Side-chain replacements in a minibinder against thioredoxin

The target is a thioredoxin from Pentapetalae, possibly one domain of a longer protein: MQKKKTAEEIQELVRGERTVPLILDFYATWCGPCILMAQELEMLAVEYERNAMIVKVDTDDEYEFARDMQVRGLPTLFFISPDPSKDAIRTEGLIPIEMMRDILNNDM

The starting binder is a 73-residue miniprotein: MEEEAKEFFRRIRELAEEDEEAARRLFEEWYRRFRRESPLTILDLDELAKEAGLDLDIFKRFMIAALRLRFIR

Modelled complex:
């Protein structure tokens, strides 16, 4: 299970030197589908233990950051490559775990 | 909206057999409009693509292309 982080901590991760993809999971405790996404992200965290960094963002705690990132539906995931020349990938709502694997394996 | 999406995926299946790049561009244009107008999630669309007979590898590649955004921080 990945720990939630503040907007400042996340911005440092995004701008800093990383060797692995970063996944941001924007969620809220009242959001039913977010619970299902969290379960899939737990499986992904084990599978990609040293090959991806998964960070949770509580949108009630970090509402300004979520607004700045234009998060409207929950859950919202951002997949951010360590290579700054690569586009990020943004998803809203539930997605198949196989799609998350494809993103991490082929597009980061 | 579900039947509309399935009909579109059948069209993509047929087009991709002849010109995959054209199919991908059409898929991207379609999804940008569709996501604003429909409550269906990507998980829902994955299931509808299966029902429409669209190759799931094609669906995933085209969807991922449609989800790219320039991340400026």
């Amino acid at each position: 299970m990945q720990k939630k982080k503040t907007a400042e901590e996340i911005q440092e991760l995004v701008r800093g030197e990383r060797t692995v993809p970063l996944i941001l999971d924007f969620y809220a405790t009242w959001c039913g589908p977010c619970i299902l996404m969290a379960q899939e992200l737990e499986m992904l965290a084990v599978e990609y233990e040293r090959n991806a960094m998964i960070v949770k963002v509580d949108t009630d705690d970090e509402y300004e950051f979520a607004r700045d990132m234009q998060v409207r539906g929950l859950p919202t995931l951002f997949f951010i490559s360590p290579d700054p020349s690569k586009d990020a990938i943004r998803t809203e709502g539930l997605i198949p775990i196989e799609m998350m694997r494809d993103i991490l394996n082929n597009d980061m | 909206m579900e039947e509309e999406a399935k009909e579109f995926f059948r069209r993509i299946r047929e087009l991709a057999e002849e010109d995959e790049e054209a199919a991908r561009r059409l898929f991207e244009e379609w999804y940008r409009r569709f996501r604003r107008e429909s409550p269906l999630t990507i998980l829902d669309l994955d299931e509808l693509a299966k029902e429409a007979g669209l190759d799931l590898d094609i669906f995933k590649r085209f969807m991922i292309a449609a989800l790219r955004l320039r991340f400026i921080r």

The site spans a target strand running from Ile89 to Glu92, the loops beside it, and a helix bearing Met99, Asp102 and Ile103. It extends to a hydrophobic patch around Val14, Phe65, Met69, Phe78 and Ile80. The binder meets this surface with its third and fourth helices and its C-terminal tail.

All structures and binding changes here are computational predictions, unconfirmed by measurement. Each trial makes one replacement in the incumbent, the best design so far, and is judged against it.

The variant with arginine in place of Phe71 probably binds the target about equally well. In the binder's tail, phenylalanine rests against target Val14, Met69, Ile80 and Ala88, whereas arginine finds no lasting partner. Binder Arg68 also loses its packing against target Asp87. The contacts do not explain why these losses cost so little. Phe71 stays.

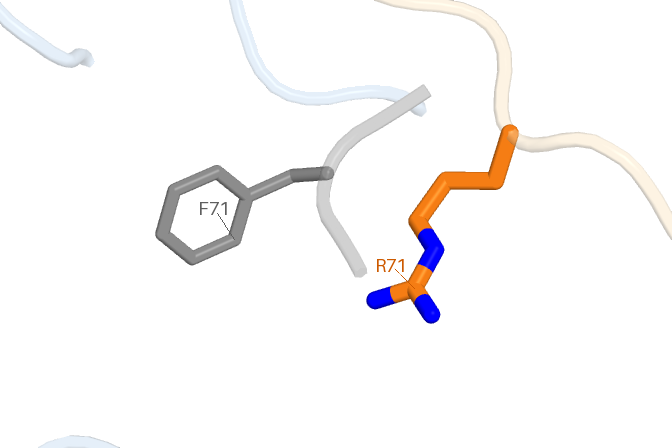
Arginine in place of Phe71, with the old binder laid onto the new pose and no target residue near enough to draw; close-ups show the old side chain gray, the new one orange and target residues blue. The close-ups each come from a single predicted structure, whose polar contacts are dashed; the text counts only contacts that most of the models share.

With alanine in place of Leu69, the complex is predicted to form less readily. This tail position keeps its backbone hydrogen bond to target Ala88, but the methyl group cannot reach target Phe78 and Arg90 as leucine does, which likely accounts for the decline. Elsewhere, binder Arg35 nears the like-charged target Arg72, Phe71 picks up target Leu24, and Arg68 slips off target Asp87. Leucine is retained.

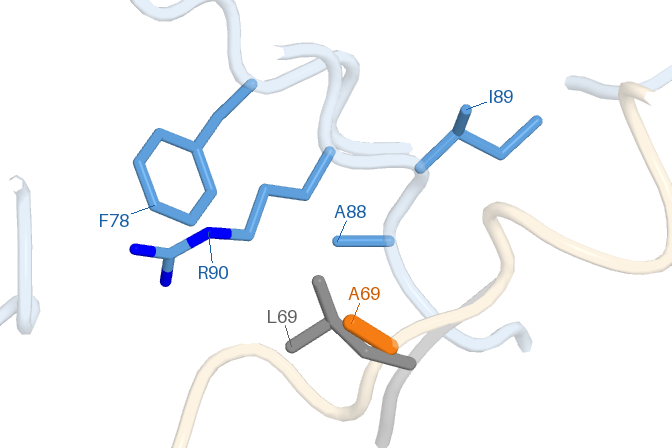
Alanine in place of Leu69, with target Phe78, Ala88, Ile89 and Arg90.

The next trial puts methionine in place of Arg68, and modelled binding drops sharply. At the start of the tail, arginine lies against target Asp87 and forms a salt bridge with target Asp107. Methionine is long but uncharged, and the variant cannot be placed reliably on the target. The missing charge is a plausible cause, and the replacement is dropped.

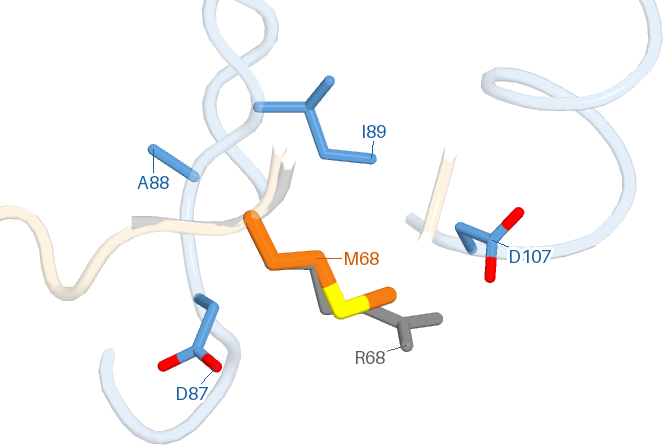
Methionine in place of Arg68, with target Asp87, Ala88, Ile89 and Asp107.

For methionine in place of Arg73, the predicted direction of binding is upward. Arginine at the binder's C-terminus touches only target Val14, while methionine also reaches target Gln11, Phe65 and Met69. A flexible, nonpolar side chain apparently settles into this largely hydrophobic patch better than a charged one. The variant becomes the incumbent.

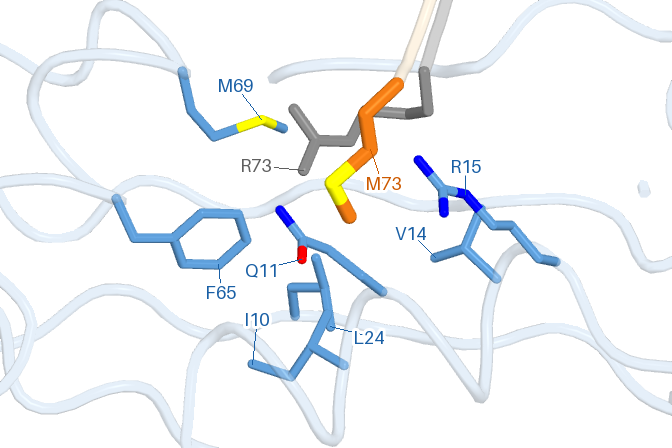
Methionine in place of Arg73, with target Ile10, Gln11, Val14, Arg15, Leu24, Phe65 and Met69.

Relative to the incumbent, glutamate in place of Arg32 seems in the model to disfavor complex formation. Neither side chain at this position in the binder's second helix holds a contact with the target, so the contacts leave the result unexplained. The charge reversal could act at a distance or within the binder. Arg32 remains.

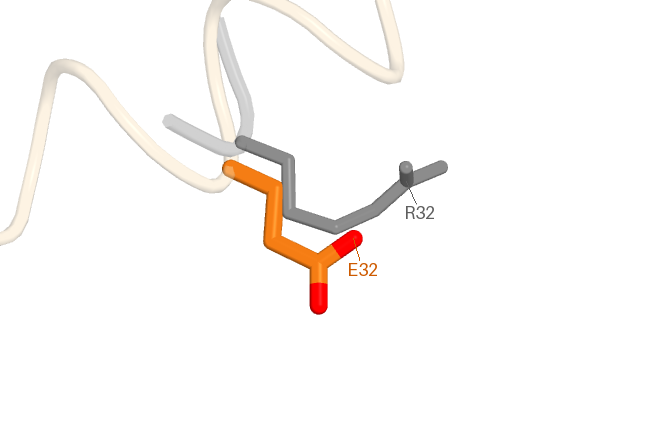
Glutamate in place of Arg32, with no target residue near enough to draw.

Isoleucine in place of Phe59 is predicted to render the binder far less potent at binding the target. Phenylalanine, in the fourth helix, leans on target Met99, and with isoleucine no dependable binding arrangement emerges. The smaller, branched side chain may fail to fill the ring's space, either at the interface or between the binder's helices. The incumbent stands.

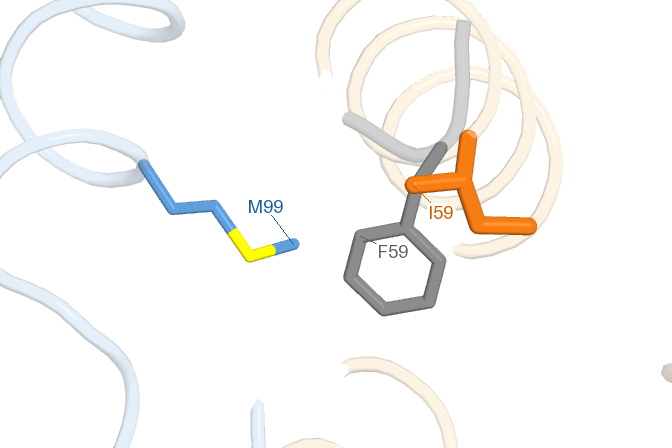
Isoleucine in place of Phe59, with target Met99.

The variant with isoleucine in place of Arg68 is expected to bind the target much worse. Isoleucine cannot reproduce the salt bridge to target Asp107, and the binder's placement again becomes uncertain. Two differently shaped nonpolar residues now give the same result, suggesting that this acidic corner, which includes target Asp87, calls for a positive charge. Arginine is kept.

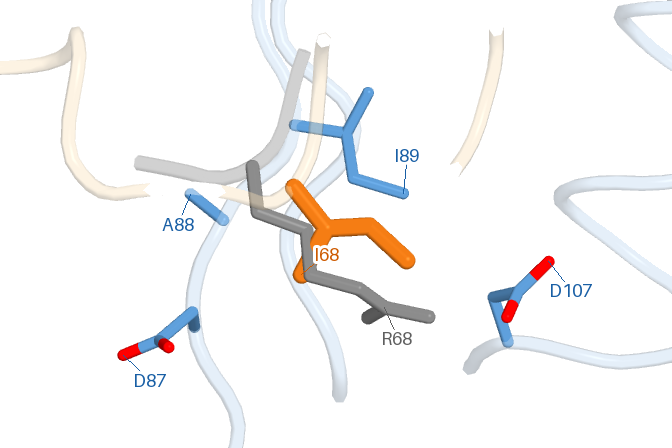
Isoleucine in place of Arg68, with target Asp87, Ala88, Ile89 and Asp107.

With leucine in place of Ile42, the modelled complex forms less readily. From the third helix, isoleucine touches target Thr91, Ile95 and Met99; leucine keeps Thr91 and Ile95 but loses Met99. The residues are isomers, so the branch point probably matters here, with isoleucine's shape better suited to reaching the methionine. Ile42 stays.

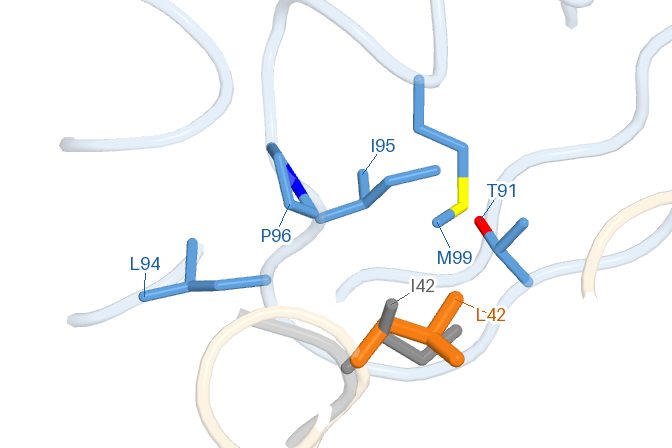
Leucine in place of Ile42, with target Thr91, Leu94, Ile95, Pro96 and Met99.

Another trial puts glutamine in place of Ile64, and predicted binding falls steeply. Isoleucine projects from the fourth helix onto target Met99 and Ile103, while the glutamine variant has no trustworthy docked structure. Burying an amide against these nonpolar side chains would likely cost it its hydrogen bonds to water with little in return. The replacement is set aside.

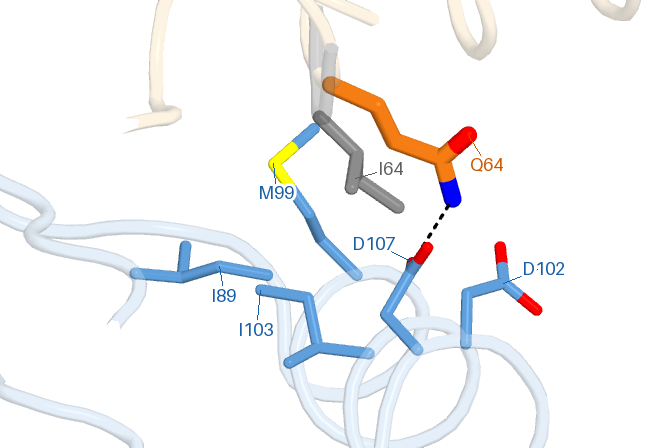
Glutamine in place of Ile64, with target Ile89, Met99, Asp102, Ile103 and Asp107.

For tyrosine in place of Leu69, predicted binding moves neither clearly up nor down. Like leucine, tyrosine lies against target Phe78 and Arg90 and keeps the backbone hydrogen bond to target Ala88. Taken with the alanine result, this suggests that the position needs enough bulk to reach those side chains, but gains nothing further from a phenol ring. The incumbent is unchanged.

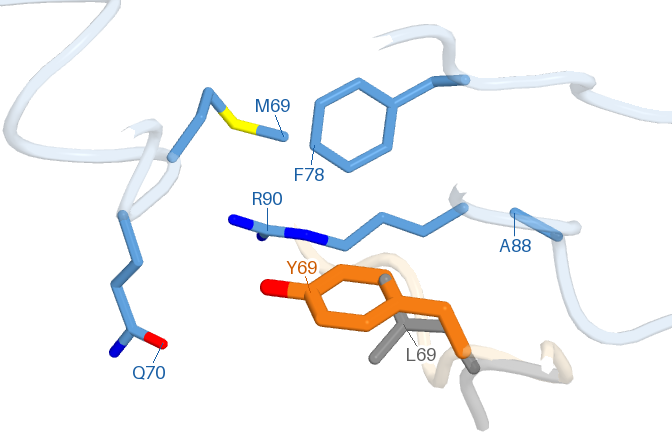
Tyrosine in place of Leu69, with target Met69, Gln70, Phe78, Ala88 and Arg90.

Compared with the incumbent, glutamate in place of Arg70 appears in the model to strongly disfavor the complex. This tail arginine only grazes target Asp87. Glutamate holds no contact, and the binder shifts on the target. Repulsion between the carboxylates may be responsible, since charge can matter even where there is little direct packing. Arg70 is retained.

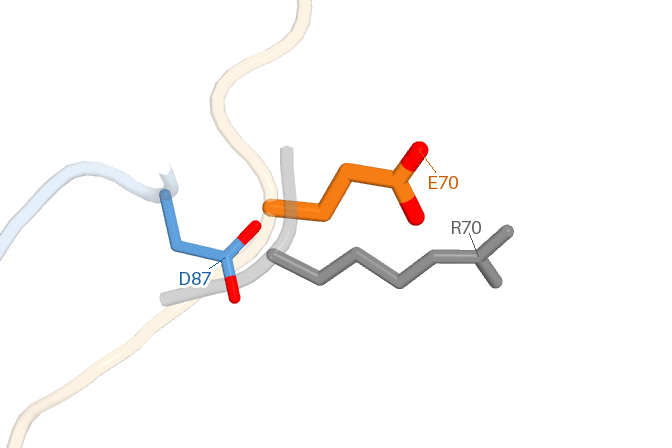
Glutamate in place of Arg70, with target Asp87.

Proline in place of Leu67 renders the binder much less potent at binding, according to the prediction. Leucine ends the fourth helix, touches target Ile89 and makes a backbone hydrogen bond with target Arg90. The proline variant yields no credible bound structure. Proline has no amide hydrogen and restricts the backbone, so it probably disrupts the helix end and its pairing with the target strand. Leucine stays.

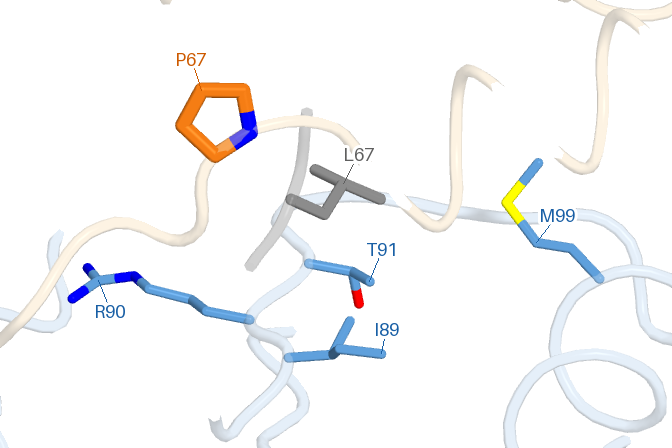
Proline in place of Leu67, the variant laid onto the earlier design's pose, with target Ile89, Arg90, Thr91 and Met99.

The variant with leucine in place of Ile72 probably binds the target worse. Neither residue at this tail position keeps a steady hold on the target, but the neighboring binder Met73 loses its contact with target Gln11. The effect may therefore be indirect, with isoleucine helping to orient the end of the tail. The replacement is not adopted.

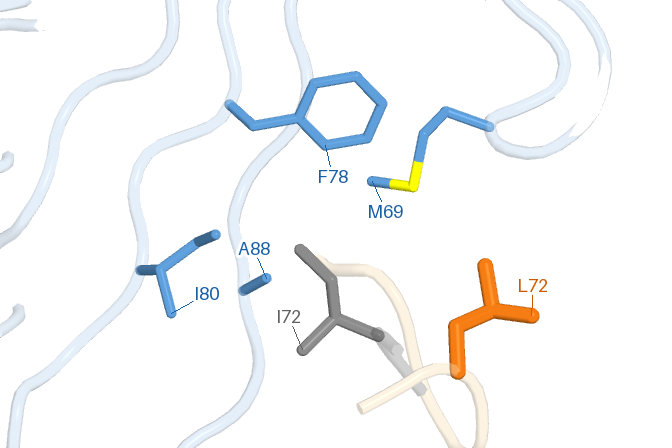
Leucine in place of Ile72, with target Met69, Phe78, Ile80 and Ala88.

With tyrosine in place of Lys60, the complex is predicted to form more readily. This fourth-helix position gives up its salt bridge to target Asp102, but the ring still touches Asp102 and Met99 and adds target Glu98. Binder Ile64 gains target Ile89, while it and Phe59 both lose target Met99. Broad ring packing seems to be worth more here than the ion pair. This variant is the new incumbent.

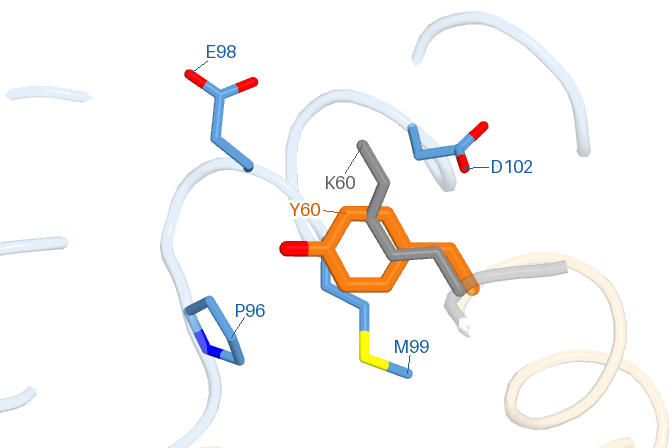
Tyrosine in place of Lys60, with target Pro96, Glu98, Met99 and Asp102.

A further trial puts isoleucine in place of Leu69, and modelled binding rises. In the incumbent, leucine's side chain now touches only target Arg90. Isoleucine packs against target Phe78, Ala88 and Arg90 and preserves the backbone bond to Ala88. Its branching near the backbone may favor an extended tail, adding to the bulk that alanine lacks. Binder Tyr60 gains target Pro96 and Ile64 regains target Met99. In exchange, binder Leu43 loses its backbone bond to target Leu94 and its contact with Ile95, and binder Asp46 leaves Pro96. The replacement is carried forward.

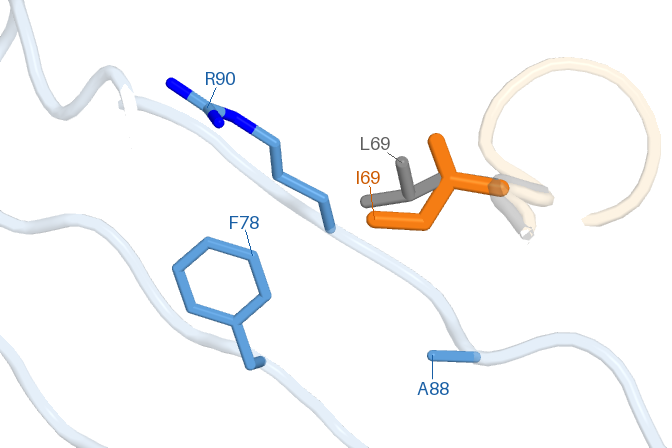
Isoleucine in place of Leu69, with target Phe78, Ala88 and Arg90.

For isoleucine in place of Leu67, the predicted direction is steeply downward. The backbone hydrogen bond to target Arg90 survives, and isoleucine adds a contact with target Ile89, so the contacts do not account for the loss. Isoleucine and proline both constrain the backbone more than leucine does, which may be poorly tolerated at this helix end. Leu67 remains.

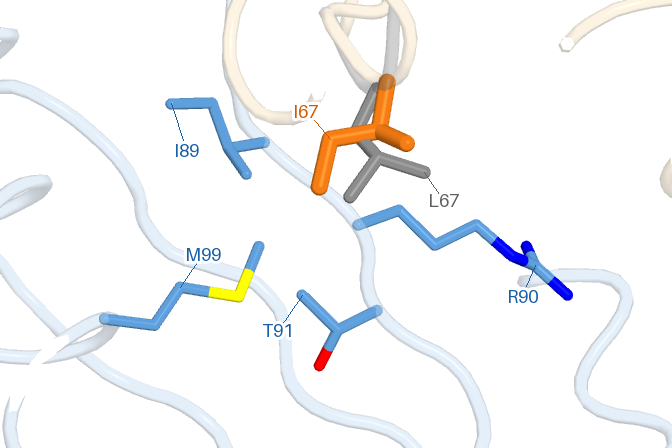
Isoleucine in place of Leu67, with target Ile89, Arg90, Thr91 and Met99.

Relative to the incumbent, glutamine in place of Arg35 seems to leave predicted complex formation unaffected. This second-helix arginine sits near the like-charged target Arg90, whereas glutamine merely brushes target Glu92. Any repulsion removed is presumably small or offset by another loss. Arg35 stays.

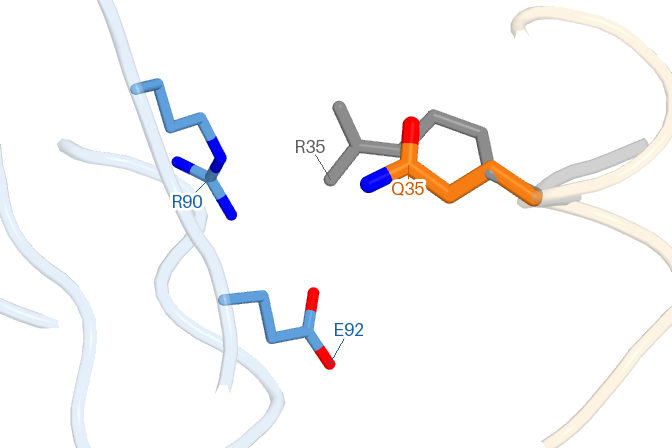
Glutamine in place of Arg35, with target Arg90 and Glu92.

The best design overall carries methionine in place of Arg73, tyrosine in place of Lys60 and isoleucine in place of Leu69. It is predicted, with a confidently modelled interface, to bind far better than the starting binder.

Its sequence is: MEEEAKEFFRRIRELAEEDEEAARRLFEEWYRRFRRESPLTILDLDELAKEAGLDLDIFYRFMIAALRIRFIM

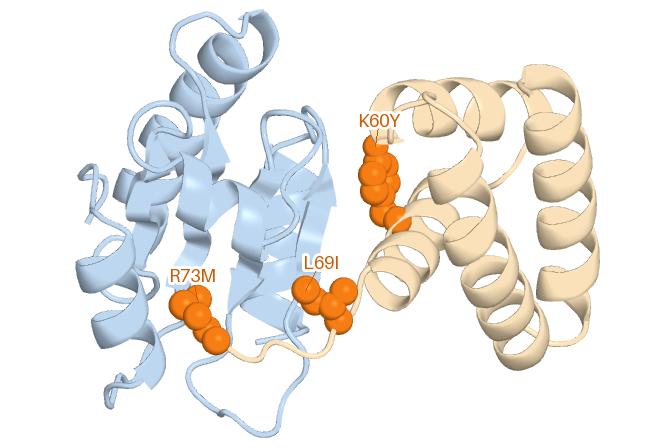
The whole final complex, with the target pale blue, the binder pale orange and the side chains that differ from the start as orange spheres.

Against this thioredoxin, the predictions favor nonpolar packing around target Met99, Ile103 and Pro96, supplied by binder Ile42, Leu43, Ile64 and a tyrosine at 60, with Phe59 kept alongside. They favor leucine at binder position 67 and isoleucine at 69, where the backbone bonds to target Arg90 and Ala88, and methionine at 73 for the patch around target Val14, Phe65 and Met69. Arginines at binder positions 68 and 70 suit the acidic corner of target Asp87 and Asp107. Binder positions 35 and 71 each tolerate the one replacement tried.

The predictions argue most strongly against a nonpolar residue at binder position 68, glutamate at 70, glutamine at 64, isoleucine at 59, and proline or isoleucine at 67. Alanine at 69, glutamate at 32 and leucine at 42 or 72 are also disfavored. Leucine and isoleucine are not interchangeable on this interface, and the preferred one depends on the position.